Interviewer: The target is a heavy-metal-associated domain-containing protein from Arenibacter.

Target sequence: MRSREYGIILKLRRMKARAKLENLNCNADKQIIIRNLSRIMNVRVLEVNIETSTINFLYSTSVVFEEAQRELWRIGFPIKACSISGFEQNHPNKEIRVEMA

Starting minibinder: QKEEYFLKFLKKQARKNGMSKSQTILLIVFAFEIIQLNERGSEEEIRKIIRIFRKYFKFDRKFNRVIREILARLQQ

Modelled complex:
């Protein structure tokens, strides 16, 4: 049931997150992140940038965001802060920053 | 301005209910998702997202409590 509902929602819209990660220091870290997040249904990694310690990824719903957030925490790269924007990125006022200390 | 006050409200609710930093981030992500859908008048999608979120966290009393406060505030 849950996977089917997520699949239907994914076809209708996508969200984009740009997240600052702890412990992202080298190419080995980047490969670990890409490998593990690529296994999550309805998550797509767009970029992992070591110089800024950031990841850009697409997700379908906030529950899928939680799966990615939990996985990043599990493999040692917890999210420190992020910016979220909607699928309709042609609207420049659709981005919001979600900052944590 | 309204978004800034709403974010402060959410952070306060998260602290009041003992949420971790990760739970607080997720709460704000969820609230932003609902706000965006509400601005587009997508009531059916909002109900679906809320239903999915509640099923996912149905045994988490902290999230359920704060989600009720978010929904009440959005109806203002």

Designer: Every structure and binding outcome here is computed rather than measured.

Interviewer: Binder S22 hydrogen-bonds through its backbone to target Q69, while binder S42, in a loop, has no steady partner. Is predicted binding lost with S22Q and S42E?

Designer: No, it is predicted to improve, and this design becomes the incumbent. Q22, on helix 2, keeps that bond and adds hydrogen bonds to target Q69 and the backbone of target I79. E42 makes no steady contact, so the longer amide's reach is the likelier explanation, though neither mutation is isolated.

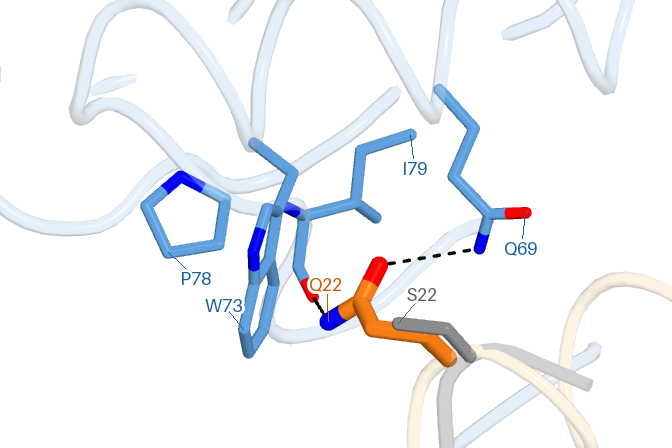
S22Q beside target Q69, W73 and I79, with the old side chain gray, the new orange and target residues blue. Each close-up shows one of several predicted models, with close polar atoms joined by dashes; the text counts only contacts that most of the models share.

Interviewer: On binder helix 3, I52 touches target V63, and F53 touches target S62 and V63. Is weaker binding predicted with I52E and F53D?

Designer: Yes, far weaker binding is predicted, so the incumbent stays. Neither acid holds a contact, probably because carboxylates favor water over this partly nonpolar surface.

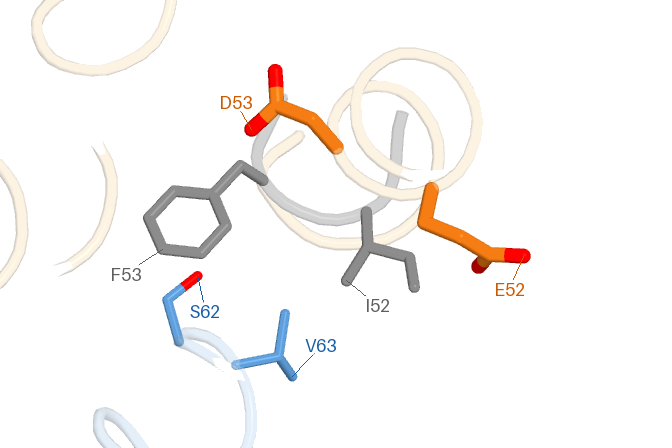
I52E and F53D beside target S62 and V63.

Interviewer: On binder helix 2, L26 meets target E66, F30 grazes target S62, and F32 covers target M15, I84 and I96. Would you expect L26R, F30L and F32H to help engagement?

Designer: Yes, they should help, and all three join the incumbent. R26 forms a salt bridge with target E66, L30 settles against target S62, and H32 retains target I84 and I96. Binder K11 also gains a hydrogen bond to the backbone of target R97. Charge pairing and better fit may both contribute.

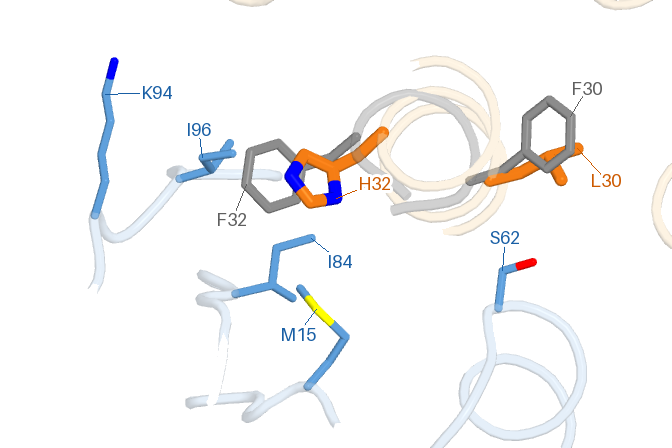
F30L and F32H near target M15, S62, I84 and I96.

Interviewer: Binder V29 sits among target S62, F65, I84 and V98, and binder F57 touches target E66. Going by predicted binding, is the V29T, F57L design worth synthesizing?

Designer: No, it is predicted to bind far worse, with no reliable placement. Threonine may bring an unsatisfied hydroxyl into a largely hydrophobic pocket, but F57L could also matter.

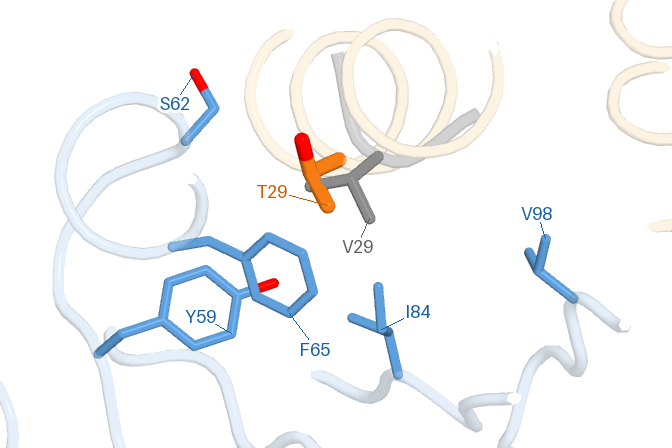
V29T among target S62, F65, I84 and V98.

Interviewer: Binder E4, on helix 1, forms a salt bridge with target K94, and L30 touches target S62. Do E4K and L30F raise, lower or preserve predicted binding?

Designer: They are predicted to lower it. K4 loses the bridge, and F30 only brushes target S62. Lost charge attraction and a poorly fitting ring are both plausible causes.

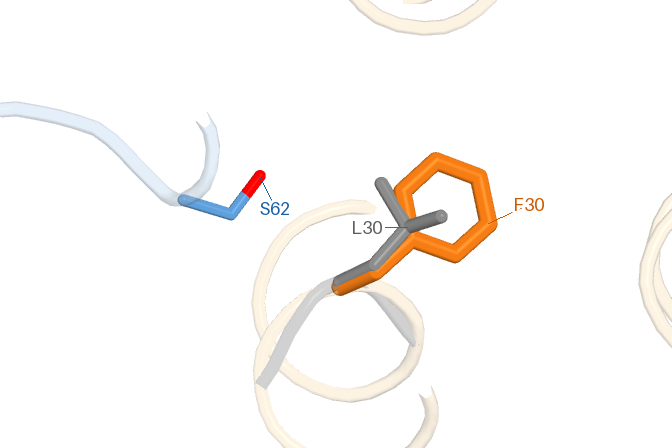
L30F beside target S62.

Interviewer: The incumbent's E4 and R26 pair with target K94 and E66, respectively. Is modelled binding lost with E4S and R26K?

Designer: Yes, predicted binding declines sharply. K26 still bridges to target E66, but S4 has no steady partner, the binder shifts, and its K11 loses the bond to target R97. Helix 1 may have lost its anchoring, though R26K could contribute.

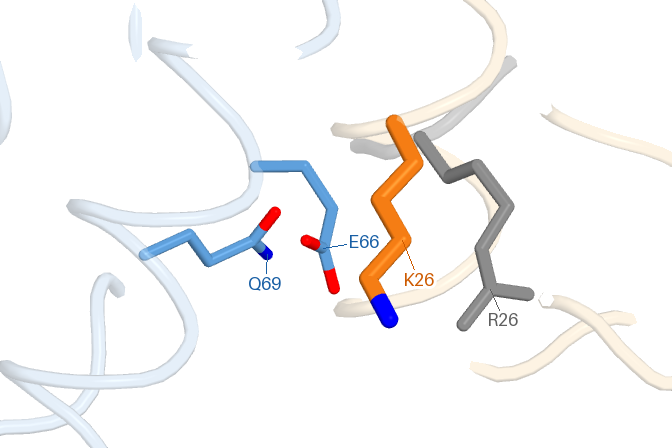
R26K near target E66 and Q69, with the old binder laid onto the new pose.

Interviewer: Binder I49 grazes target S62, while binder F53 rests on target S62, V63 and E66. Is the I49K, F53L design expected to bind less well than the incumbent?

Designer: Yes, weaker binding is predicted. K49 makes only glancing contacts, and L53 has no steady ones. Leucine probably cannot span the surface the ring covers.

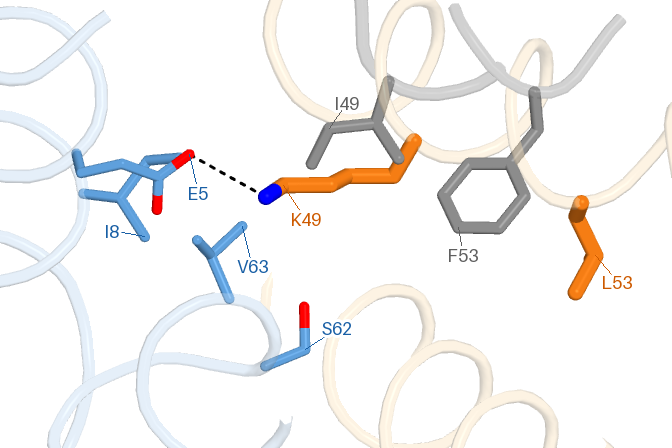
I49K and F53L near target E5, I8, S62 and V63, with the old binder laid onto the new pose.

Interviewer: Binder L7 touches target I96, and I25 nestles among target F65, Q69, I79, V98 and E99. Binder E33 touches target T61 and hydrogen-bonds to target S62's side chain and backbone. Would you expect L7M, I25L and E33L to help?

Designer: No, they should greatly hinder engagement. No dependable pose emerges. Leucine cannot make E33's hydrogen bonds, which is one possible cause among the three mutations.

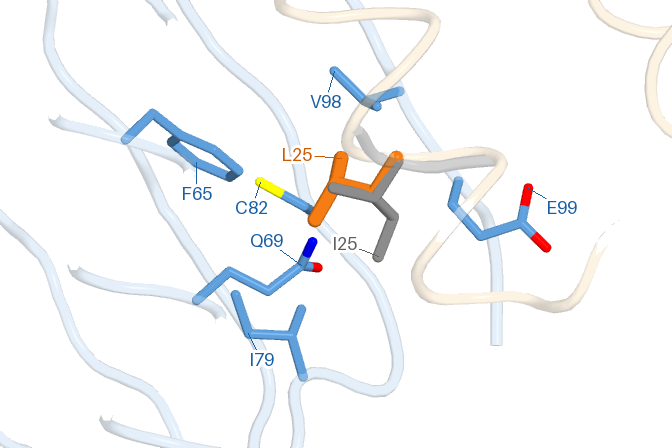
I25L near target F65, I79 and V98, with the variant laid onto the earlier design's pose.

Interviewer: With binder L7 still on target I96 and E33 on target T61 and S62, does predicted binding make the L7F, E33S design worth synthesizing?

Designer: No, its predicted binding is far worse. F7 keeps target I96, while S33 touches target M15 and S62 without the hydrogen bonds. Serine is probably too short to replace the carboxylate.

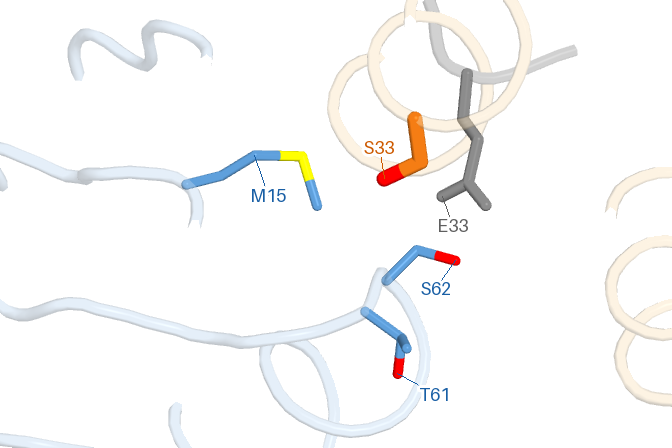
E33S beside target M15, T61 and S62.

Interviewer: Binder E4 pairs with target K94, and F53 covers target S62, V63 and E66. Do E4N and F53I raise, lower or preserve computed binding?

Designer: They lower predicted binding greatly and leave the placement uncertain. Removing both a charge and an aromatic face may loosen two separate parts of the interface.

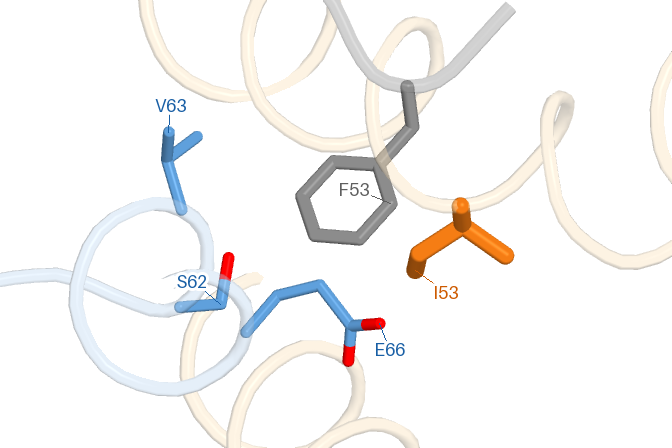
F53I near target S62, V63 and E66, with the variant laid onto the earlier design's pose.

Interviewer: Binder K11 holds target R97 and V98, V29 occupies the pocket by target F65, and F53 lies over target V63. Is predicted binding lost with K11D, V29L and F53N?

Designer: Yes, computed binding declines steeply. Without a trustworthy pose, contacts cannot distinguish among charge reversal, altered pocket fit and loss of the ring.

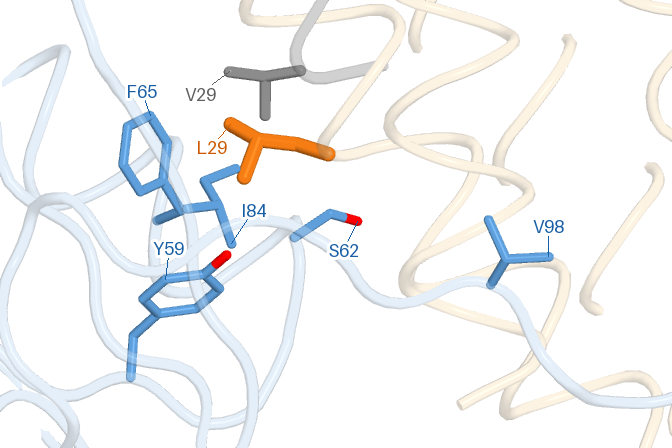
V29L among target S62, F65, I84 and V98.

Interviewer: Binder E33 hydrogen-bonds to target S62, which binder I49 just brushes. Is weaker binding predicted with E33D and I49L?

Designer: No, comparable binding is expected, and the incumbent stays. D33 keeps the bonds to target S62's side chain and backbone, and L49 meets target I9. This suggests a shorter carboxylate can do the same job.

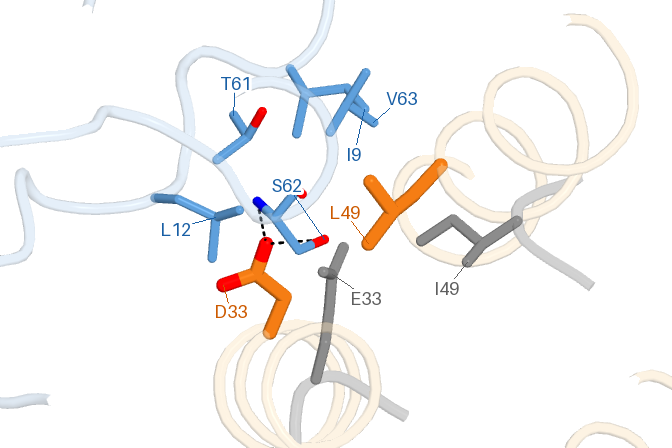
E33D and I49L near target I9, L12 and S62.

Interviewer: Binder E4 bridges to target K94, and I25 fills the site around target F65, I79 and V98. Would you expect E4V and I25M to help engagement?

Designer: No, they should hinder it severely, and the pose is unresolved. Valine cannot form the salt bridge, and flexible methionine may fit less snugly than isoleucine.

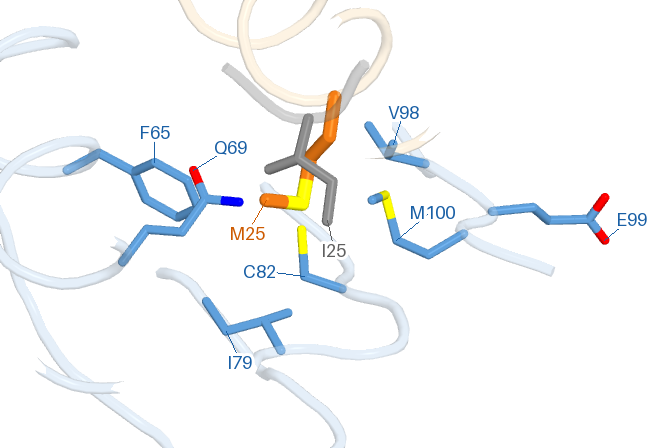
I25M among target F65, Q69, I79 and V98.

Interviewer: Binder K11 bonds to target R97's backbone, I25 reaches from target F65 to E99, and binder R40 lies near like-charged target R13. Judging by predicted binding, is the K11N, I25V, R40K design worth synthesizing?

Designer: No, it is expected to bind far worse. The binder shifts, N11 disengages, and K40 remains near target R13. V25 gains target C82 but loses target I79, V98 and E99. The shorter side chains probably loosen the hold on the target strand carrying V98.

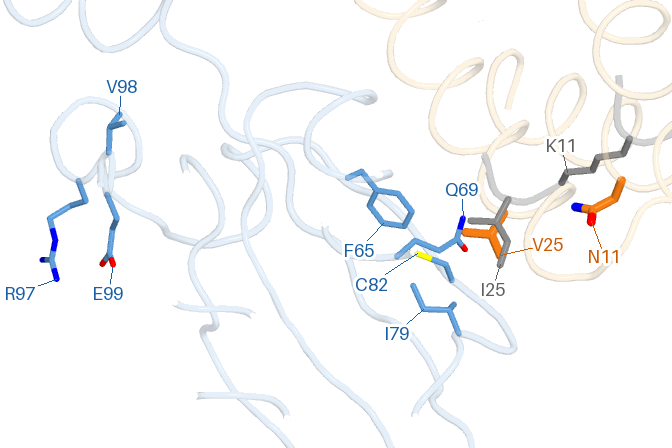
K11N and I25V near target F65, I79, R97 and V98.

Interviewer: Binder E4 meets target K94, L7 meets target I96, and I25 sits by target F65 and V98. Do E4L, L7A and I25V raise, lower or preserve predicted binding?

Designer: They lower modelled binding drastically, with no credible placement. Losing the charge while trimming two hydrophobic side chains may weaken the grip along that same stretch of target.

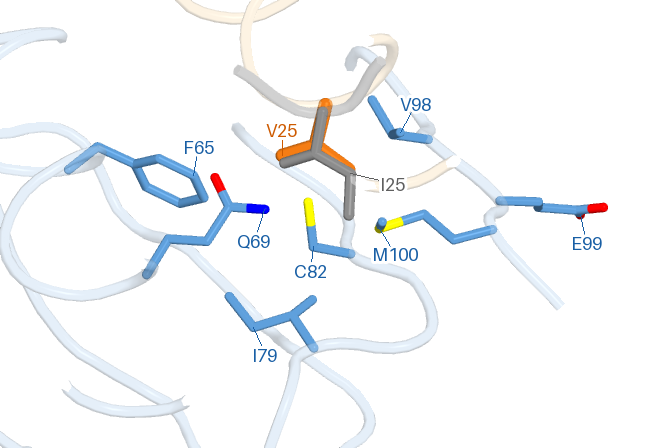
I25V among target F65, Q69, I79 and V98.

Interviewer: Binder V29 sits against target F65 and I84, I52 touches target V63, and Y56 skims target V63 and R70. Is computed binding lost with V29I, I52V and Y56I?

Designer: Yes, predicted binding declines. I29 and V52 keep their partners, I56 has no steady contact, and binder L30 leaves target S62. Crowding at position 29 is possible, but the contacts do not settle the cause.

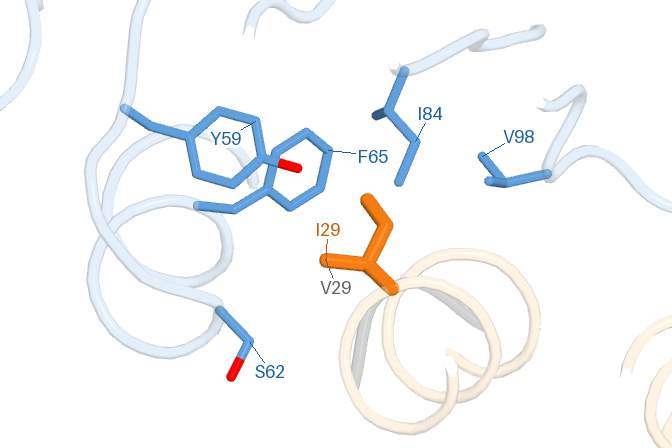
V29I among target S62, F65, I84 and V98.

Interviewer: Binder E4 and R26 form salt bridges with target K94 and E66, and binder E33 bonds to target S62. Is the E4K, R26K, E33R design expected to bind less well than the incumbent?

Designer: Yes, far weaker binding is predicted, and no pose is convincing. K4 may repel target K94, and arginine cannot accept hydrogen bonds as E33's carboxylate does.

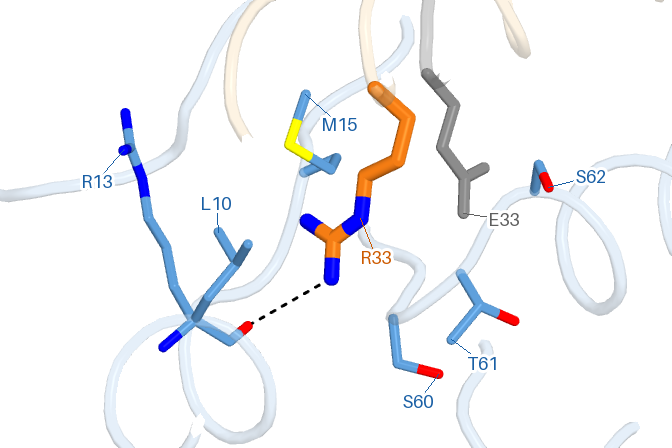
E33R near target R13, M15, T61 and S62.

Interviewer: Which design is best overall?

Designer: The incumbent carrying S22Q, L26R, F30L, F32H and S42E. It is predicted to bind far better than the start, with a confidently modelled interface.

Final sequence: QKEEYFLKFLKKQARKNGMSKQQTIRLIVLAHEIIQLNERGEEEEIRKIIRIFRKYFKFDRKFNRVIREILARLQQ

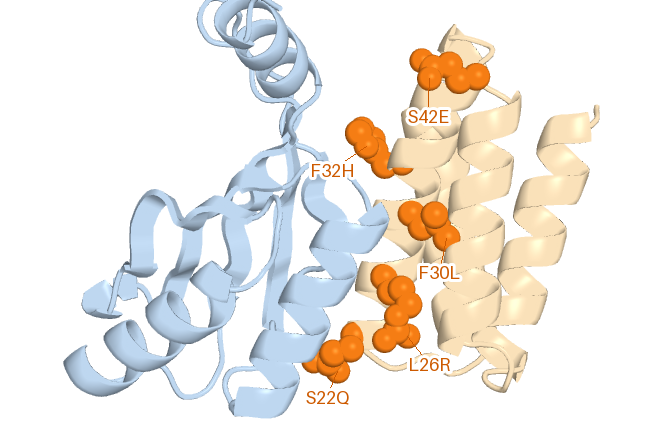
The whole final complex, with the target pale blue, the binder pale orange and side chains that differ from the start as orange spheres.

Interviewer: What does this target want from a binder?

Designer: The predictions favor a hydrophobic center on binder helix 2, with I25 and V29 against the target patch of F65, I79, I84 and V98. Around it they favor polar partners: Q22 for target Q69 and the I79 backbone, R26 for target E66, and glutamate or aspartate at 33 for target S62. Binder L30 and H32 accompany R26 in the improved design.

On the flanks, they favor binder E4, L7 and K11 along target K94 to V98, and nonpolar I52 and aromatic F53 over target V63. Because the mutations come in groups, individual preferences remain inferences. Still, the predictions argue against reshaping binder positions 25 or 29, removing the acids at 4 or 33, replacing K11 with a short polar residue, or giving up the ring at 53.